Researcher: The target is a DUF4258 domain-containing protein from Methanomicrobiales: MRNISTDDLLSAIRVGEIIESYPDDEPCPSLLMLGFICDHAYHVVLGICDDHLRVITAYVPDDEHWIDTRTRRKKE

The starting antibody Fv, with heavy (HC) and light (LC) chains each numbered sequentially, is: VH: QVQLVQSGAEVKKPGSSVKVSCKASGGIFLIYVYHWVRQAPGQGLEWIGRIIPGLDTTNYNQKFKGRATITADKSTSTAYMELSSLRSEDTAVYYCARFNYDVPSNFGYWGQGTLVTVSS VL: QIQLTQSPSSLSASVGDRVTITCSASSSVSNIYWYQQKPGKAPKAWIYYTSNLQSGVPSRFSGSGSGTDYTLTISSLQPEDFATYYCQQLSDGRATFGGGTKVEIK

The two are predicted to dock like this:
Amino acid sequence: MRNISTDDLLSAIRVGEIIESYPDDEPCPSLLMLGFICDHAYHVVLGICDDHLRVITAYVPDDEHWIDTRTRRKKE
Amino acid sequence: QVQLVQSGAEVKKPGSSVKVSCKASGGIFLIYVYHWVRQAPGQGLEWIGRIIPGLDTTNYNQKFKGRATITADKSTSTAYMELSSLRSEDTAVYYCARFNYDVPSNFGYWGQGTLVTVSS
Amino acid sequence: QIQLTQSPSSLSASVGDRVTITCSASSSVSNIYWYQQKPGKAPKAWIYYTSNLQSGVPSRFSGSGSGTDYTLTISSLQPEDFATYYCQQLSDGRATFGGGTKVEIK
Repeated sequence: MRNISTDDLLSAIRVGEIIESYPDDEPCPSLLMLGFICDHAYHVVLGICDDHLRVITAYVPDDEHWIDTRTRRKKE
Repeated sequence: QVQLVQSGAEVKKPGSSVKVSCKASGGIFLIYVYHWVRQAPGQGLEWIGRIIPGLDTTNYNQKFKGRATITADKSTSTAYMELSSLRSEDTAVYYCARFNYDVPSNFGYWGQGTLVTVSS
Repeated sequence: QIQLTQSPSSLSASVGDRVTITCSASSSVSNIYWYQQKPGKAPKAWIYYTSNLQSGVPSRFSGSGSGTDYTLTISSLQPEDFATYYCQQLSDGRATFGGGTKVEIK
């Protein structure tokens, strides 16, 4: 994982796209967002809490789990 | 920079409905929480409810449950609040507000307000 | 649902006076937010997380409290401070406002 700040990740998803939603997540509902830093794709799992946002995890989508930057491979 | 621009003033008859819009710009519409607050003439602030557009989830003040409907249109970055079965007591300025999750965390962004007048 | 009671509902004070506004919650809350509103304008964020001043808010303002009892204090009232102040809490996706305190010129 590169040393990428929370502010950099939030900036990367400013024009981002929701890939998946997890409304039942604890302690807060969460979203899987696609964003870009210097044209490199990142996935950011973002918790939408009452009075704050939480960056739960961030990663580069890999070929093992993703067909492209936004499409999850189905397990068979 | 975040802006919240609301629809114009409305005059309504009792028993009808009103739908107020709030167009957001300058941020990611989907990840924020949009609240609706009203203020009757000479009165304090009263919370109506809120929506998280990315999750399409809502919470309402119990006082307005059954009359208020809060929705969002992701394609236009616009939140809506519809209030039905209007009464004269519903005459108020209606605000949309976005919670600011950066530092500081509070209702830092407010629309300009929409005056809704309910009269015969 | 949590109710917030502000005291007083209004007060008259002179420039230079120390002013204290209280906000009491019906049950314990983690933090209180404060807003300033002038006539004909939307509220402005003023104090967040009980004691932190919003950017641009003069240092004569302070906030304190915990549990159910919170205060906003103006150490030396200035002409631009005449306004209505609201406390607010947010929990479980639900906001509640106090009834407001109008600060007027004596």

Modeller: All structures and binding changes here are computational predictions, not measurements.

Researcher: Does combining HC L30F, HC I31A and LC L90D improve the fit to the target?

Modeller: No, predicted binding is far worse. Originally, HC Leu30 rests on target Ile18, HC Ile31 on target Met33 and Leu46, and LC Leu90 on target Asp50 and Asp51. The candidate has no reliable pose, but alanine may lose hydrophobic contact while the new aspartate repels the acidic pair.

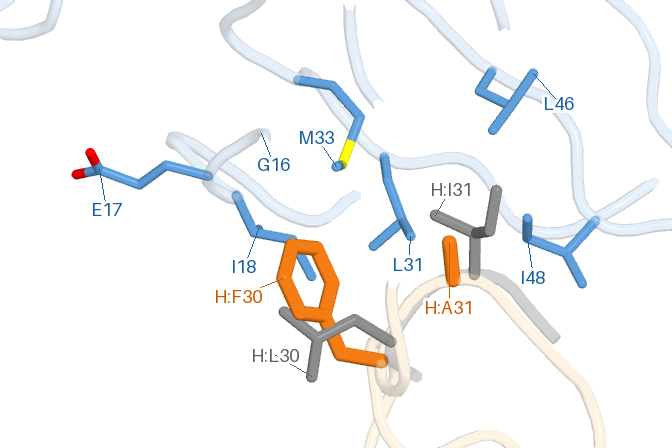
HC I31A and L30F are laid onto the earlier pose near target Ile18, Met33 and Leu46, with old side chains gray, new ones orange and target residues blue. In every panel, a dashed line is a polar contact in that particular model; the description keeps to bonds found in a majority of the models.

Researcher: True or false: HC G54W with HC Y101F would favor binding.

Modeller: False; the pair is predicted to disfavor it strongly, and its placement is uncertain. Phenylalanine lacks the hydroxyl of HC Tyr101, which hydrogen-bonds to the backbone of target Cys49. Tryptophan may also crowd target Ile18, Ser21 and Leu31, which HC Gly54 only grazes.

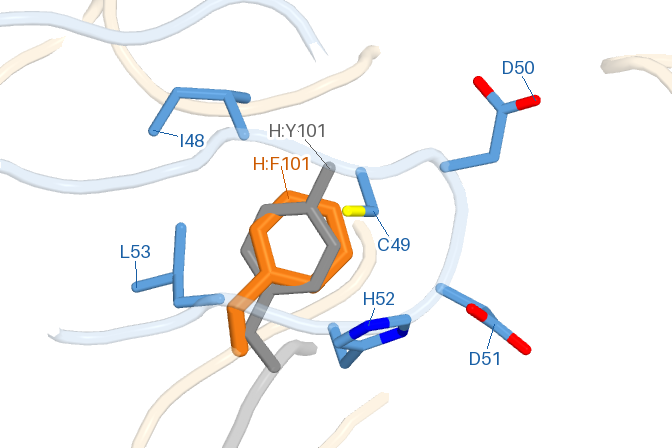
HC Y101F is shown with target Cys49, Asp51, His52 and Leu53.

Researcher: Claim: the candidate with HC L30Y and HC F99R binds better than the running best. Agree or disagree?

Modeller: Disagree; modelled binding is far worse. HC Phe99 lies against target Asp51, so arginine might seem a natural partner, but the flat ring may matter more than charge. Tyrosine could also be too bulky beside target Ile18. No dependable pose settles this.

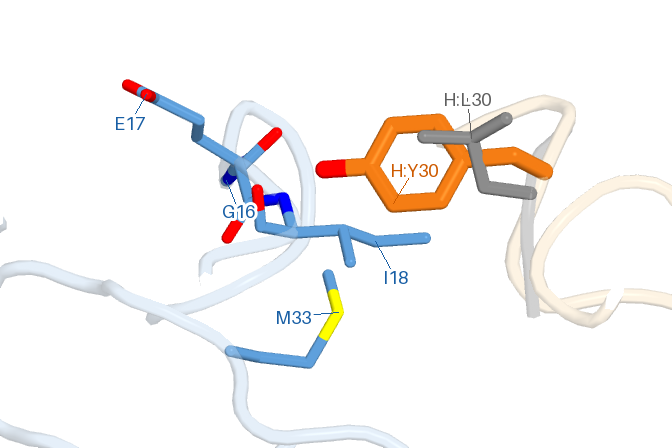
HC L30Y is overlaid on the earlier pose near target Ile18 and Met33.

Researcher: Compared with the running best, does the version with HC I31L, HC S105Y and LC S91Y bind better?

Modeller: No, predicted binding declines, with the new contacts unresolved. HC Ser105 hydrogen-bonds to the backbone of target Asp51, and LC Ser91 brushes target Asp50. Tyrosines may not fit there, and leucine's different branching may suit target Met33 and Leu46 less well.

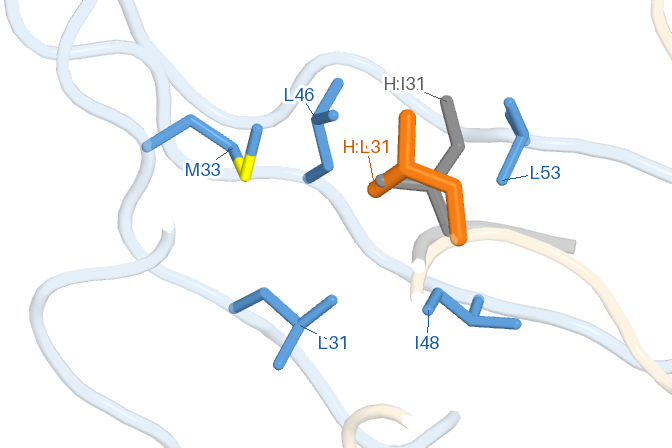
HC I31L is shown with target Met33 and Leu46.

Researcher: State whether HC I28D with HC F99H is favorable or unfavorable for binding.

Modeller: Unfavorable, the prediction says, though it offers no firm geometry. Aspartate removes the hydrophobic side chain lying against target Ile13 and Arg14, and histidine offers target Asp51 a smaller, more polar ring. Either could be responsible.

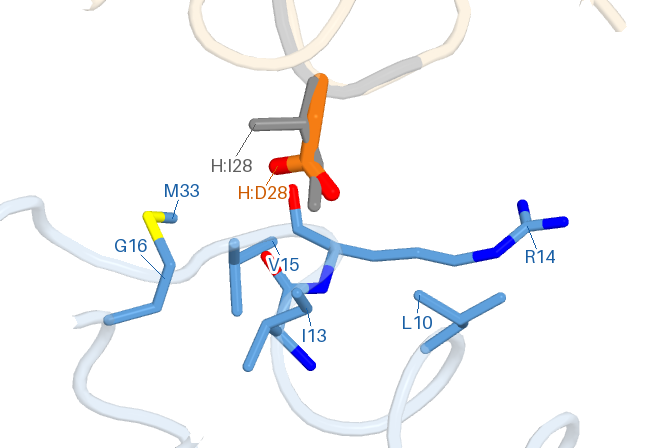
HC I28D is laid onto the earlier pose beside target Ile13 and Arg14.

Researcher: Do HC I28L, L30F and S105N together improve complementarity?

Modeller: No, computed binding worsens. These substitutions reshape the side chains meeting target Ile13, Arg14 and Ile18, and lengthen the one beside target Asp51. Keeping similar polarity seems insufficient, but without a trustworthy pose the cause stays open.

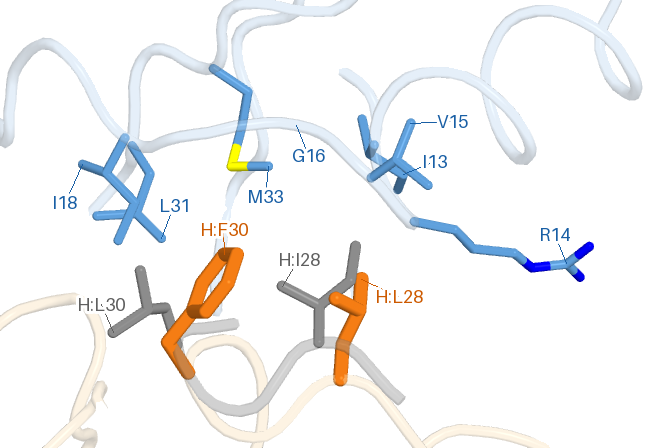
HC L30F and I28L appear with target Ile13, Arg14 and Ile18.

Researcher: True or false: HC I52L with HC F99R would favor binding.

Modeller: False; expected binding falls sharply, and no clear pose emerges. HC Ile52 sits against target Ile48, a fit leucine might disturb. Arginine at HC 99 again accompanies a large loss, which casts suspicion on it without isolating it.

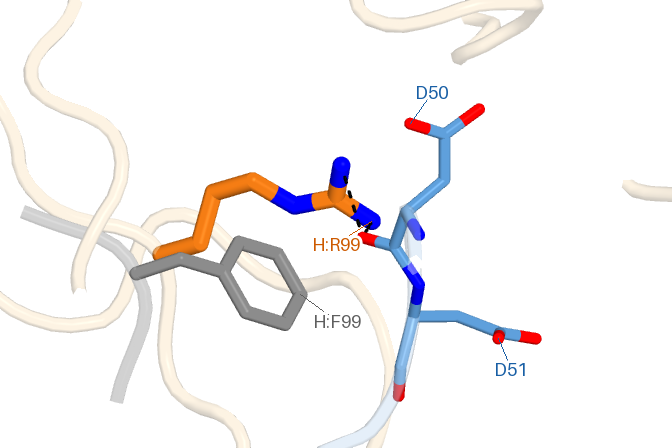
HC F99R is shown beside target Asp50 and Asp51.

Researcher: Claim: LC L90Y with LC S91A makes a better binder. Agree or disagree?

Modeller: Disagree; predicted binding is about equal. LC Tyr90 keeps leucine's packing against target Asp50 and Asp51 and hydrogen-bonds to the Asp50 backbone, while LC Ala91 gives up a marginal contact. Target Asp50 also gains packing from HC Val33 and a salt bridge with HC Arg50, but loses its bond to the LC Asp92 backbone. These changes may offset one another, and the starting design remains the running best.

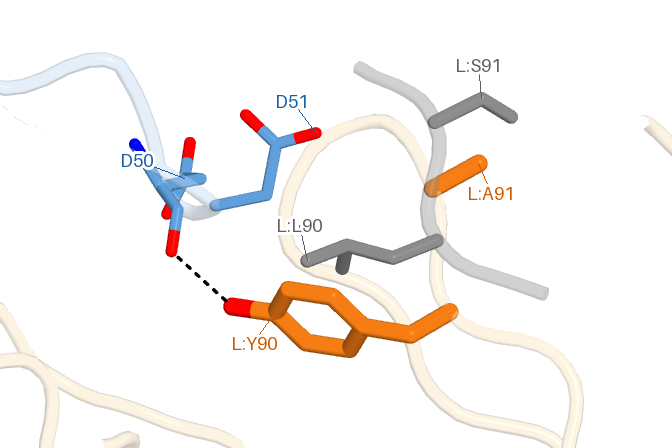
LC L90Y and S91A appear with target Asp50 and Asp51.

Researcher: Against the running best, does the candidate with HC I31E and HC F99R have improved binding?

Modeller: No, modelled binding declines steeply. The arrangement is uncertain, but glutamate would bring charge against hydrophobic target Met33 and Leu46, which is usually costly, and the ring beside target Asp51 is gone again.

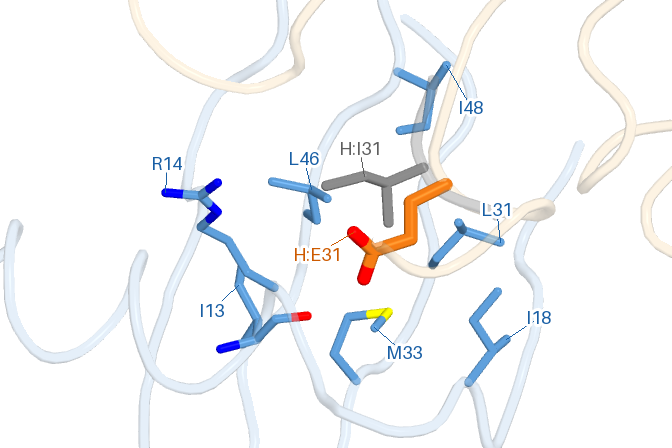
HC I31E is shown with target Arg14, Met33 and Leu46.

Researcher: State whether HC I28G with LC D92S is favorable or unfavorable.

Modeller: Favorable in the prediction, so both carry forward. HC Gly28 trades packing against target Ile13 and Arg14 for a backbone-to-backbone hydrogen bond with Arg14. That arginine also gains packing from HC Ile31 and a hydrogen bond from HC Tyr32, suggesting that glycine lets CDR-H1 settle closer. LC Ser92 loses a backbone bond to target Asp50 but removes a negative charge near it. Both substitutions may contribute.

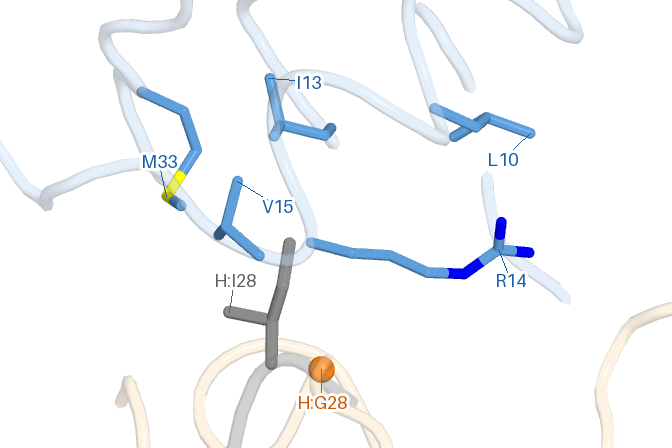
HC I28G is shown beside target Ile13 and Arg14.

Researcher: Does HC G28T with HC V33P improve the fit?

Modeller: No, predicted binding worsens. HC Thr28 touches target Arg14 and bonds to its backbone, replacing glycine's backbone-to-backbone bond, but HC Ile31 loses contact with that arginine. HC Pro33 drops valine's faint contacts with target Ile48 and Asp50, and its rigidity may distort the loop.

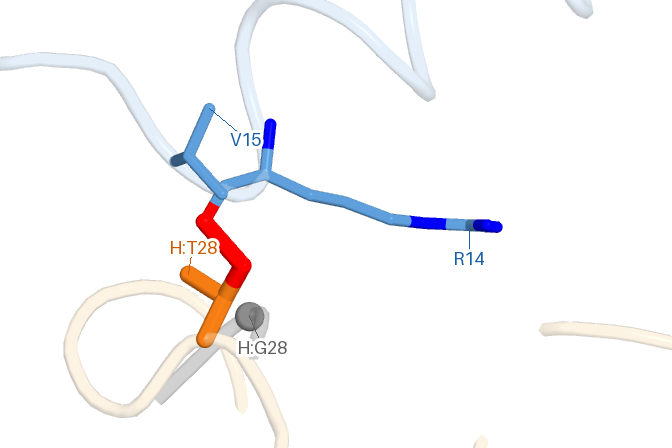
HC G28T appears with target Arg14 and Val15.

Researcher: True or false: relative to the running best, HC F99Y with LC G93K would favor binding.

Modeller: True, as modelled, and this becomes the running best. HC Tyr99 keeps a ring against target Asp51. LC Lys93 bonds through its backbone to target Asp50, which glycine only skims in the preceding design. Its positive charge may suit this acidic loop, although no salt bridge appears. Hydrogen bonds also return between HC Tyr101 and target Cys49, and between LC Tyr33 and target Asp51, while HC Leu55 exchanges contact with target Ile48 for Pro23.

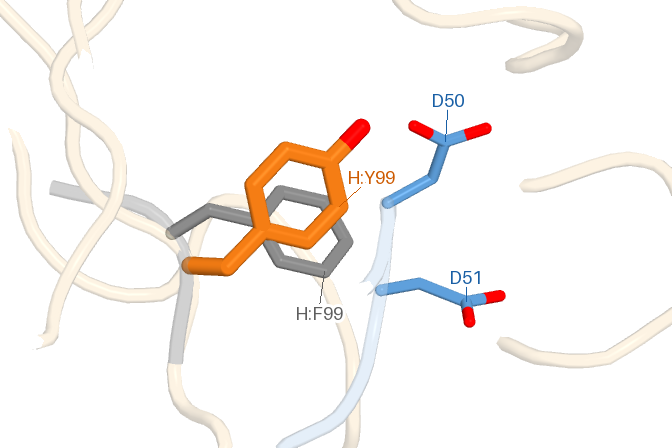
HC F99Y is shown with target Asp50 and Asp51.

Researcher: Claim: HC Y99V with LC Y49V beats the running best. Agree or disagree?

Modeller: Disagree; it is expected to bind worse. HC Val99 hardly reaches target Asp51, LC Val49 loses tyrosine's light touch on it, and LC Leu90 stops packing there too. The valines seem too short to enclose this aspartate.

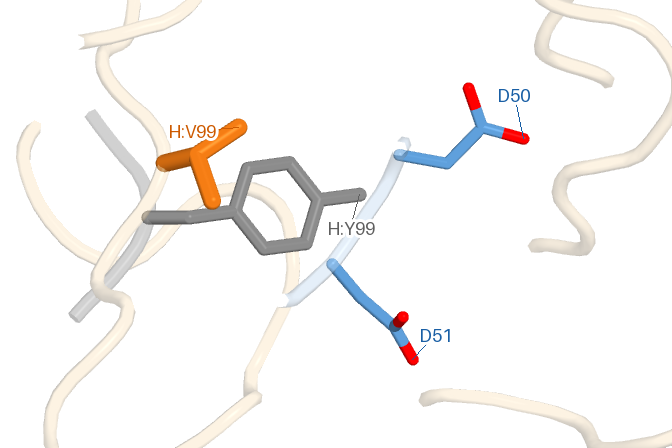
HC Y99V appears beside target Asp50 and Asp51.

Researcher: Compared with the running best, does the version with HC T57I, HC N106G and LC L90Y bind better?

Modeller: Yes, predicted binding improves, and all three carry forward. HC Ile57 reaches the nonpolar rings of target Pro23 and Pro29, where threonine has no stable contact, though HC Leu55 lets go of Pro23. LC Tyr90 packs against target Asp50 but not Asp51, which gains a backbone hydrogen bond from LC Tyr49 and loses its bond with LC Tyr33. HC 106 has no lasting contact either way. Since LC L90Y features in an earlier neutral pair, the isoleucine is a plausible but unproven source of the gain.

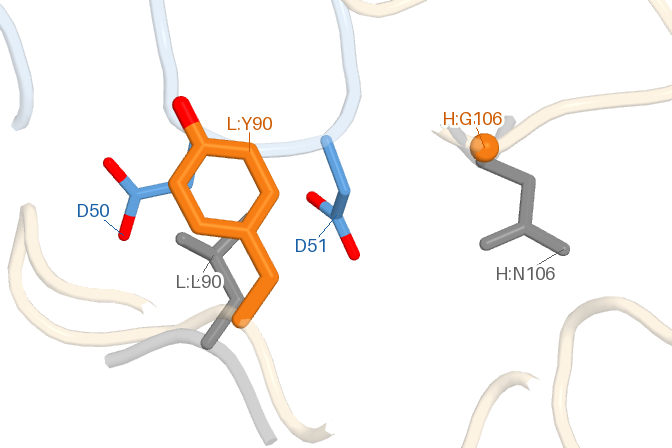
LC L90Y and HC N106G are shown with target Asp50 and Asp51.

Researcher: State whether HC R50K with HC L55A is favorable or unfavorable.

Modeller: Strongly unfavorable in the prediction. HC Lys50 preserves the salt bridge to target Asp50, but HC Ala55 scarcely reaches target Ser21, Pro29 and Leu31, which leucine covers. That lost packing may be the main cost. Hydrogen bonds from HC Tyr101 to target Cys49 and LC Ser92 to target Asp50 also disappear, while target Asp51 loses packing from LC Tyr49 and gains a backbone bond from HC Tyr99.

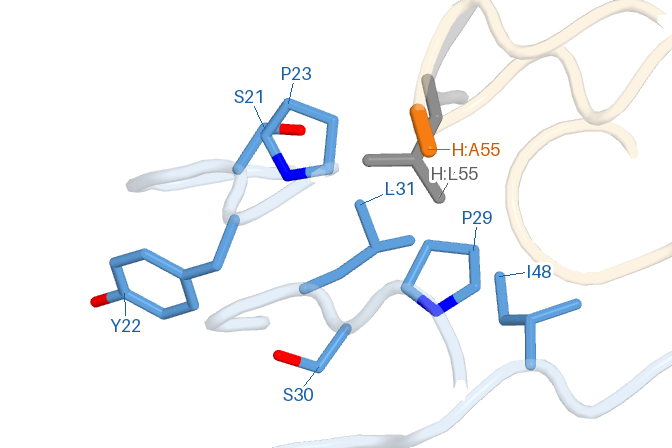
HC L55A appears with target Ser21, Pro23, Pro29 and Leu31.

Researcher: Which design is best overall?

Modeller: The one carrying HC I28G, T57I, F99Y and N106G with LC L90Y, D92S and G93K. It has a confidently modelled interface and is predicted to bind far better than the start: VH: QVQLVQSGAEVKKPGSSVKVSCKASGGGFLIYVYHWVRQAPGQGLEWIGRIIPGLDITNYNQKFKGRATITADKSTSTAYMELSSLRSEDTAVYYCARYNYDVPSGFGYWGQGTLVTVSS VL: QIQLTQSPSSLSASVGDRVTITCSASSSVSNIYWYQQKPGKAPKAWIYYTSNLQSGVPSRFSGSGSGTDYTLTISSLQPEDFATYYCQQYSSKRATFGGGTKVEIK

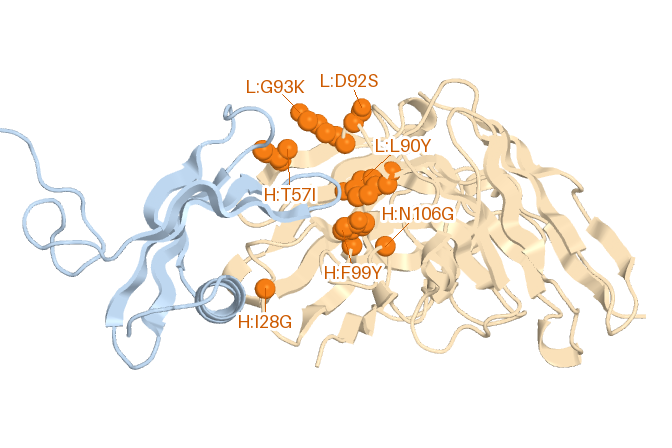
The final complex shows the target in pale blue and the binder in pale orange, with side chains that differ from the start as orange spheres.

Researcher: What does this target want from a binder?

Modeller: The predictions favor aliphatic side chains on its hydrophobic surface: HC Leu30 on target Ile18, HC Ile31 on target Met33 and Leu46, HC Ile52 on target Ile48, and HC Leu55 and Ile57 across target Pro23, Pro29 and Leu31. At target Arg14, they favor glycine at HC 28, a hydrogen bond from HC Tyr32 and a salt bridge from HC Asp102.

Around target Cys49, Asp50 and Asp51, they favor tyrosines at HC 99, HC 101, LC 49 and LC 90, a positive charge at HC 50, and backbone hydrogen bonds from LC Ser92 and Lys93.

They argue against acidic residues near that loop or at HC 31, aromatic rings at HC 30, a shortened HC 55, and arginine, histidine or valine at HC 99. Because every candidate combines substitutions, each single-position preference remains an inference.